Biochemist: The target is a DUF484 family protein from Gammaproteobacteria: MTIEKVEDSPLTPEAVRNYLRSNPEFFIENSELLNTLKVPHQSGGAISLLEHQVHVLRDRNKEFHTRLDRLLEHARDNDHKFQQTRRFVLSALESQDLAELSDAVERSLYDDFGVEACSLILFSETPIDGCRAERVIDANRYIGTILTSQKAICGEFPANEMNWLFQRNGIRSAAIAPLQQLQLLGVLAVGHSDANFYRSGMGTLFLNYVSEVLQRLIPDLANRGA

The starting minibinder is: MTLEELAESALELIREVAEKIEKASPADIFAIVEEKQGKLFFLVAWFIFSSPDPDDDEGDELAEILDELSDELMSIAIDFLIRRRRRRRRRRRR

Where do they meet?

Structural biologist: On a mostly helical target surface, spanning Arg60 to Ser95 and Tyr209 to Arg224. Every structure and binding outcome here comes from computation, not experiment. Residues we change are the binder's, and the partners they touch are the target's.

Biochemist: Take A45L+D79K. Ala45 in helix 2 grazes Leu71, and Asp79 in helix 3 forms a salt bridge with Arg216.

Structural biologist: That mutant ranks lower. Leu45 packs against Leu68, but Lys79 only brushes Glu212 and Arg216. Losing the salt bridge probably outweighs the added packing.

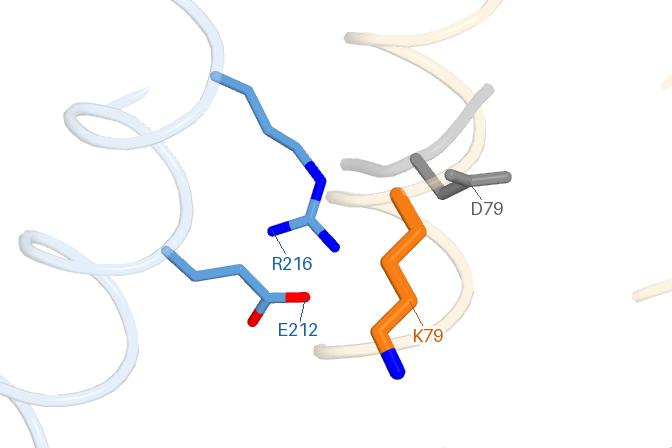
D79K near target Glu212 and Arg216, with the old side chain gray, the new one orange and target residues blue. Throughout, dashed lines are the polar contacts of just the one model drawn; the discussion ignores those that don't recur across predictions.

Biochemist: And L66R+I82R? Leu66 lightly touches Leu71, while Ile82 rests on Arg216.

Structural biologist: It ranks far lower, with no reliable docked arrangement. Either arginine could be responsible, since both bring charge near hydrophobic target residues.

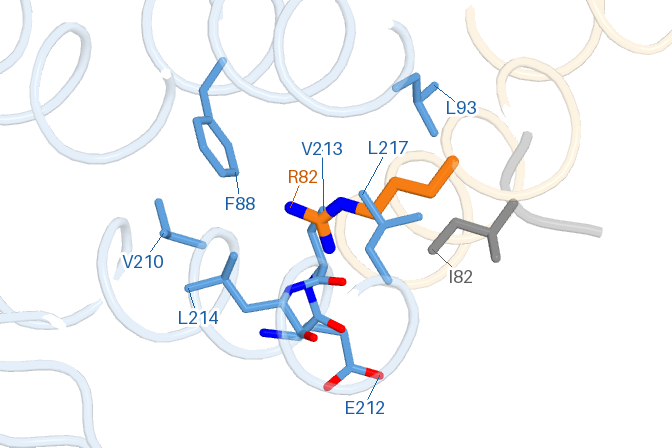
I82R overlaid on the baseline pose, near target Leu93, Val213 and Leu217.

Biochemist: What about S51N+L81R? Ser51, in the loop, skims Phe64, and Leu81 packs against Leu93.

Structural biologist: Far lower, and the binder's placement is uncertain. I suspect Arg81, which puts a charge into a leucine-to-leucine contact.

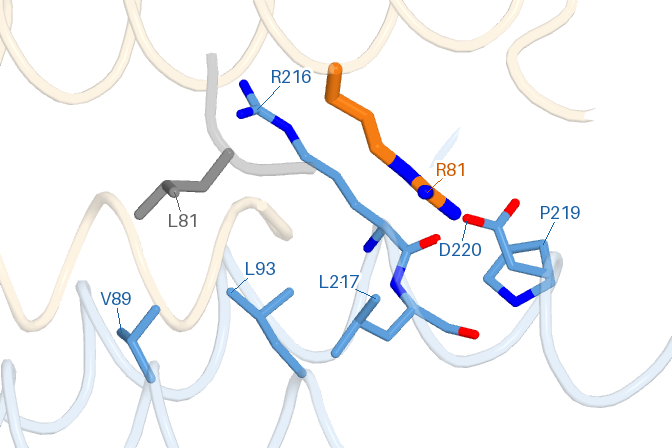
L81R overlaid on the baseline pose, near target Val89, Leu93 and Leu217.

Biochemist: In E34M+S70M, Glu34 lies on Phe82 and hydrogen-bonds to Gln83, close to the target's like-charged Asp79. Ser70 has no steady partner.

Structural biologist: This ranks lower. Met34 packs against Asp79 and Phe82, and Met70 grazes Phe82 and Tyr209. The repulsion goes, but position 34 is left without a hydrogen bond, which may matter.

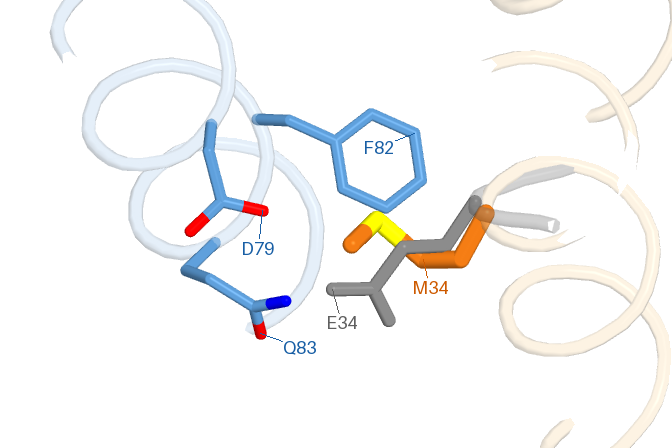
E34M beside target Asp79, Phe82 and Gln83.

Biochemist: How does F30A+Q37L fare? Phe30 nestles among Phe82, Arg86, Val89 and Leu90, and Gln37 also touches Phe82.

Structural biologist: It ranks far lower, without a trustworthy pose. Alanine probably leaves that largely hydrophobic patch uncovered, though Leu37 could contribute.

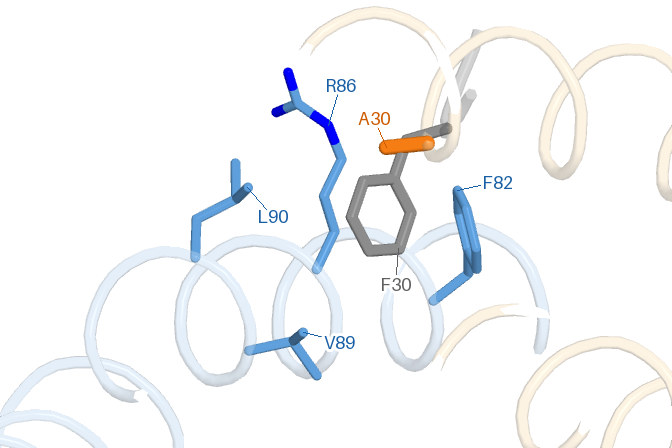
F30A with target Phe82, Arg86, Val89 and Leu90.

Biochemist: Consider I78K+R85F. Ile78 contacts Val89. Arg85 lies along Leu93 and Leu217, hydrogen-bonding to the backbone of Leu93 and Ser95.

Structural biologist: The mutant falls far lower, and no dependable complex emerges. Phenylalanine cannot make those hydrogen bonds, but burying lysine's charge against Val89 seems the greater cost.

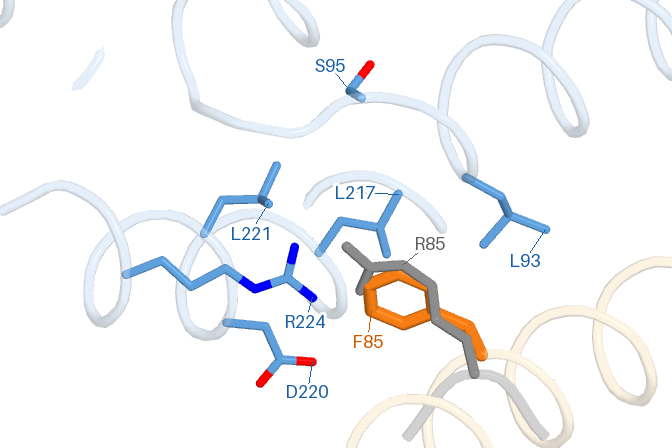
R85F near target Leu93, Ser95 and Leu217.

Biochemist: And F30M+F41I? Phe30 covers the patch around Val89, and Phe41 covers Leu71, Leu72 and Ala75.

Structural biologist: It ranks far lower, with the docking unresolved. Both replacements are hydrophobic, so a broad, flat ring may be needed at one or both positions.

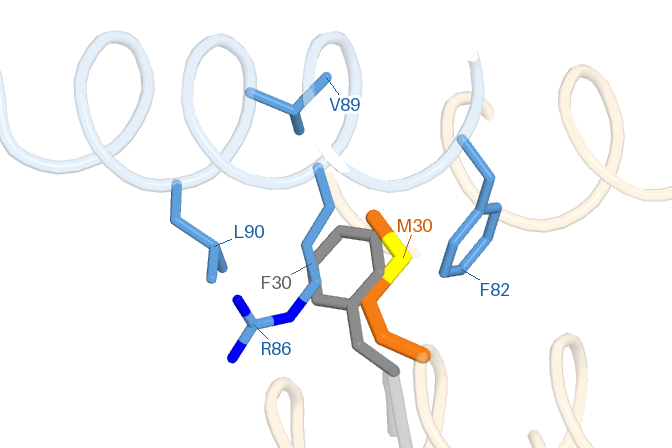
F30M among target Phe82, Arg86, Val89 and Leu90.

Biochemist: What of I82V+R86K? Ile82 leans on Arg216. The binder's Arg86 hydrogen-bonds to Arg216's backbone and pairs with Asp220.

Structural biologist: That ranks lower. Val82 keeps its contact, but Lys86 hardly reaches Asp220, which pairs with the binder's Arg85 and Arg89 instead. Lysine apparently cannot serve both partners as arginine's branched tip does.

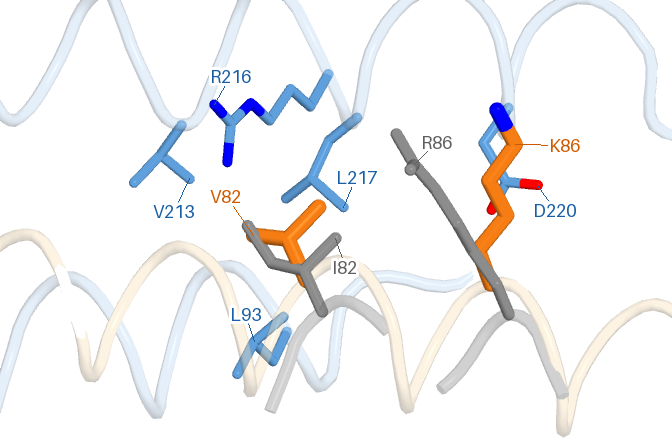
I82V and R86K near target Arg216 and Asp220.

Biochemist: Take V33M+I82W. Val33 sits against Phe82, and Ile82 against Arg216.

Structural biologist: It lands far lower, with no credible pose. Both side chains grow, so crowding is plausible, particularly from tryptophan.

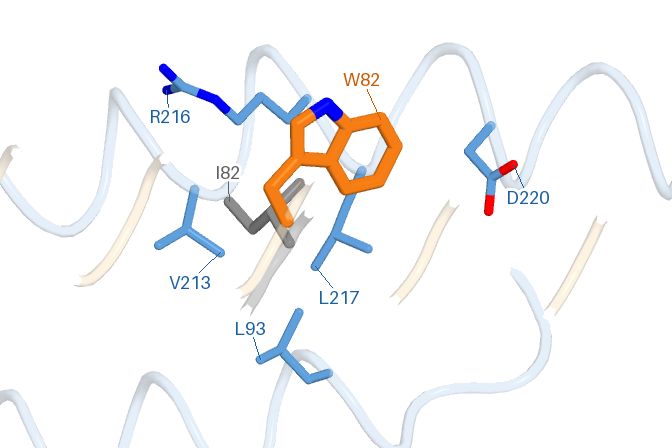
I82W near target Val213, Arg216 and Leu217.

Biochemist: E34D+D79E keeps both charges. Glu34 bonds to Gln83, and the binder's Asp79 pairs with Arg216.

Structural biologist: It ranks lower. Asp34 loses Gln83 yet stays near the target's Asp79, while Glu79 only grazes Arg216. Length seems to matter as well as charge.

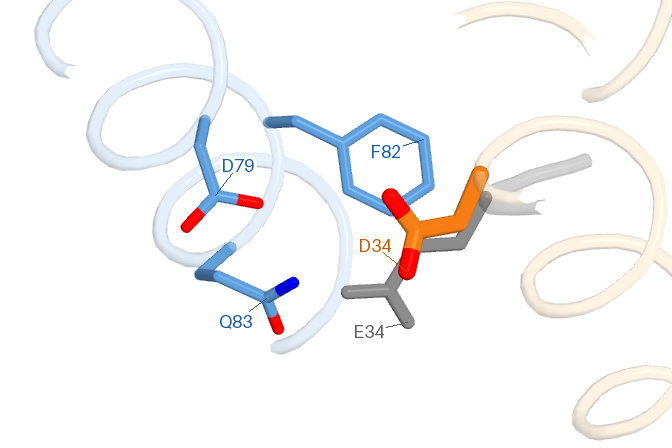
E34D beside target Asp79, Phe82 and Gln83.

Biochemist: How about P54M+G59L? Pro54, in the loop, contacts Phe64 and Arg67. Gly59, early in helix 3, scarcely meets Arg67.

Structural biologist: This mutant ranks higher and becomes the baseline. Met54 makes a backbone hydrogen bond to Arg67, Leu59 packs along Arg67 and Arg70, and the binder's Ile48 gains Leu71. Replacing glycine may fill a gap and steady the helix, though either change could be responsible.

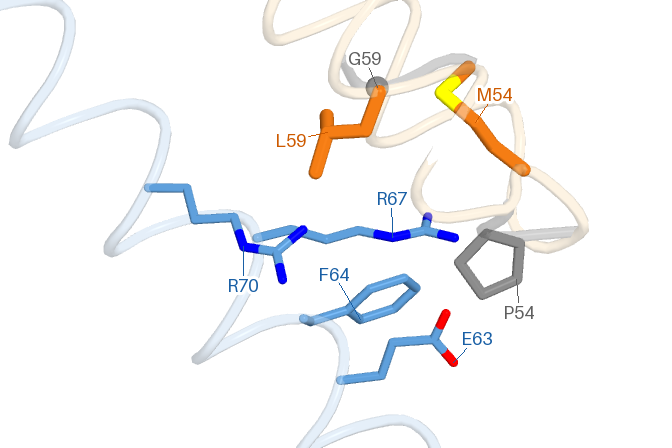
P54M and G59L with target Phe64, Arg67 and Arg70.

Biochemist: And E34H+S51N? Glu34 still bonds to Gln83 near the target's Asp79, and Ser51 now has a backbone hydrogen bond to Arg67.

Structural biologist: It ranks higher, so both changes carry forward. His34 stays on Phe82 and hydrogen-bonds to Asp79, while Asn51 merely brushes Arg67. Turning repulsion into a hydrogen bond is the likely benefit. Keeping Asn51 here also strengthens the suspicion against L81R earlier.

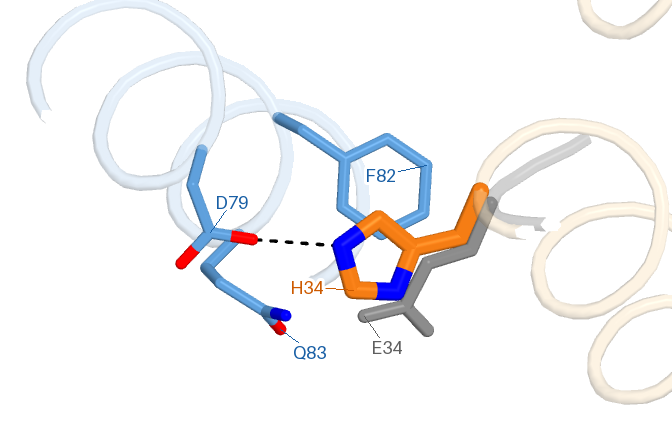
E34H beside target Asp79, Phe82 and Gln83.

Biochemist: In L66Y+R93H, Leu66 packs against Leu71, and the binder's Arg93 skims Asn223 and Arg224.

Structural biologist: The pair ranks higher and joins the baseline. Tyr66 spans Leu71, His74 and Ala75, and the binder's Ile48 picks up Phe64. His93 only grazes Arg224. The ring's wider coverage probably helps, as might less positive charge near Arg224.

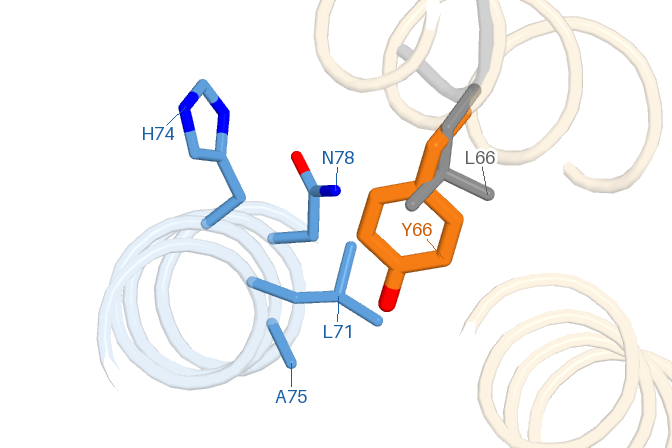
L66Y with target Leu71, His74 and Ala75.

Biochemist: What about I82L+R85H? Ile82 touches Arg216, and Arg85 bonds to the backbone of Leu93 and Ser95.

Structural biologist: It ranks about level, so the baseline stays. Leu82 adds Val213 and Leu217, while His85 keeps only its packing on Leu93. The binder's Leu81 loses its contact, and its Arg86 loses the bond to Arg216. Gains and losses may cancel.

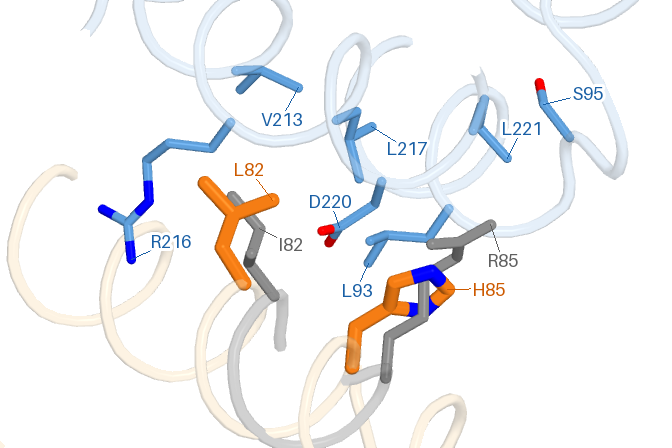
I82L and R85H near target Leu93, Val213, Arg216 and Leu217.

Biochemist: And S70A+S75M? Ser70 lightly touches Asn78, as Ser75 does Tyr209.

Structural biologist: The ranking hardly moves, and neither is kept. Ala70 still grazes Asn78, and Met75 packs against Tyr209. The contacts don't explain why that brings no gain.

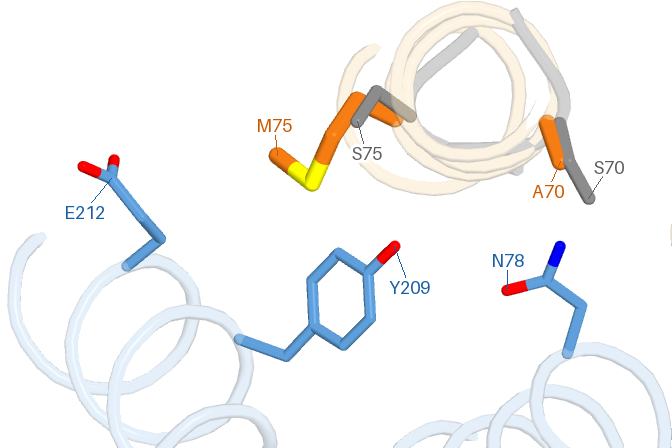
S70A and S75M near target Asn78 and Tyr209.

Biochemist: Take L59Q+D67S. Leu59 lies along Arg67 and Arg70, and Asp67 hydrogen-bonds to His74 and Asn78.

Structural biologist: It roughly ties with the baseline, which stands. Gln59 packs against Arg67 and bonds to its backbone, while Ser67 retains only Asn78. The new bond may offset the lost one, and position 59 evidently need not be hydrophobic.

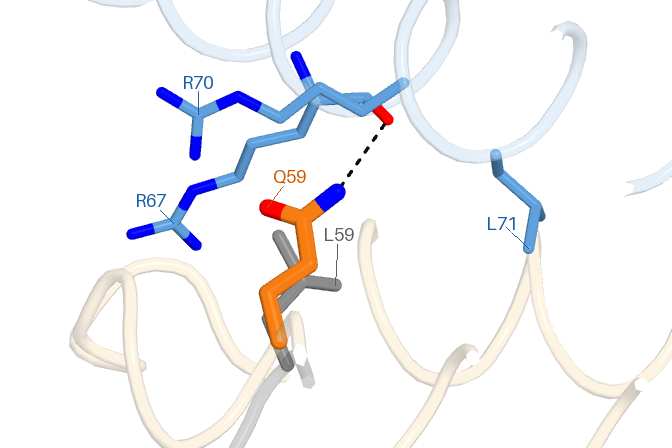
L59Q near target Arg67, Arg70 and Leu71.

Biochemist: How does F49Y+A63E do? Phe49 rests on Phe64, and Ala63 on His74.

Structural biologist: It ranks about the same and is set aside. Tyr49 keeps Phe64, and Glu63 pairs with Arg70 and bonds to His74. However, the binder's Asp56 loses Arg70 and its Pro52 loses Arg67, so this looks like an exchange of partners.

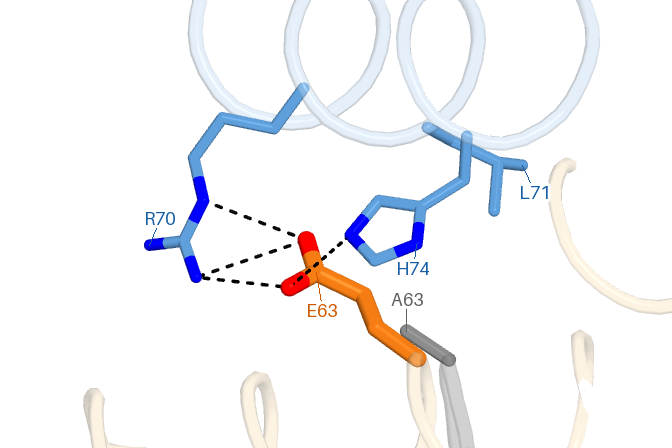
A63E with target Arg70, Leu71 and His74.

Biochemist: And I78V+R85Y? Ile78 contacts Val89 and Tyr209. Arg85 packs on Leu93 and Leu217 and bonds to the target's backbone.

Structural biologist: It ranks level and isn't adopted. Both replacements keep the packing, though Tyr85 forfeits the hydrogen bonds and the binder's Asp71 loses Tyr209. Since a ring is tolerated here, I78K looks the likelier problem in I78K+R85F.

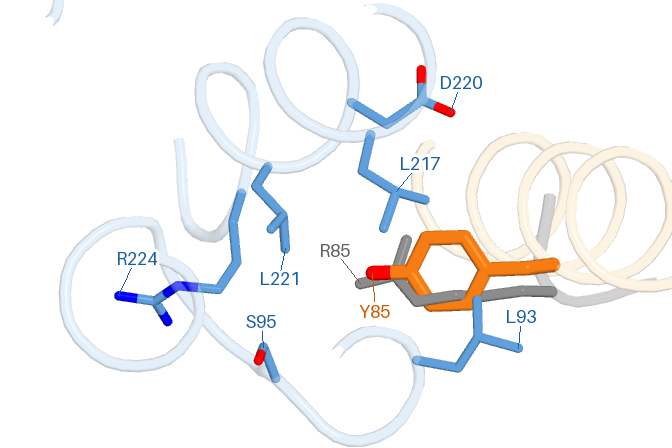
R85Y near target Leu93, Ser95 and Leu217.

Biochemist: Which design comes out best?

Structural biologist: The one carrying E34H+S51N+P54M+G59L+L66Y+R93H. It ranks far higher than the start, with a confidently predicted interface: MTLEELAESALELIREVAEKIEKASPADIFAIVHEKQGKLFFLVAWFIFSNPDMDDDELDELAEIYDELSDELMSIAIDFLIRRRRRRRRRRHR

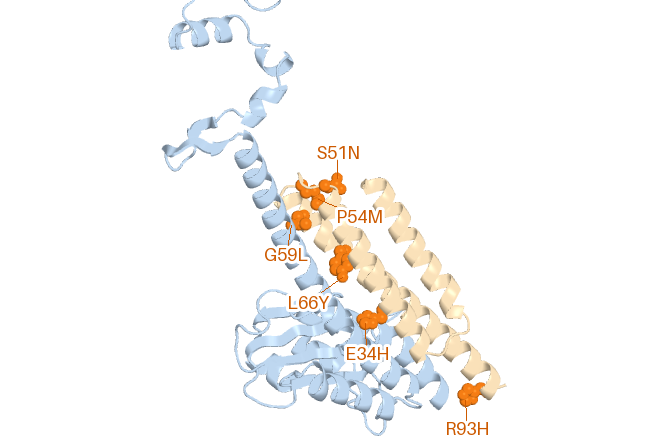
The final complex, with the target pale blue, the binder pale orange and side chains that differ from the start as orange spheres.

Biochemist: So what does this target want?

Structural biologist: With changes always paired, individual roles remain inferences. The predictions favor aromatic rings at binder positions 30, 41 and 66, covering the target's patches around Phe82 and Leu71. They favor moderately sized hydrophobic side chains at 78, 81 and 82, toward Val89, Leu93 and Arg216, and leucine or glutamine at 59 along Arg67.

Among polar contacts, they favor the binder's His34 facing the target's Asp79, and the binder's Asp79 and Arg86 pairing with Arg216 and Asp220. Position 85 is more forgiving. Avoid positive charge at 66, 78, 81 and 82, tryptophan at 82, removing the rings at 30 and 41, and assuming that a replacement of the same charge preserves a salt bridge.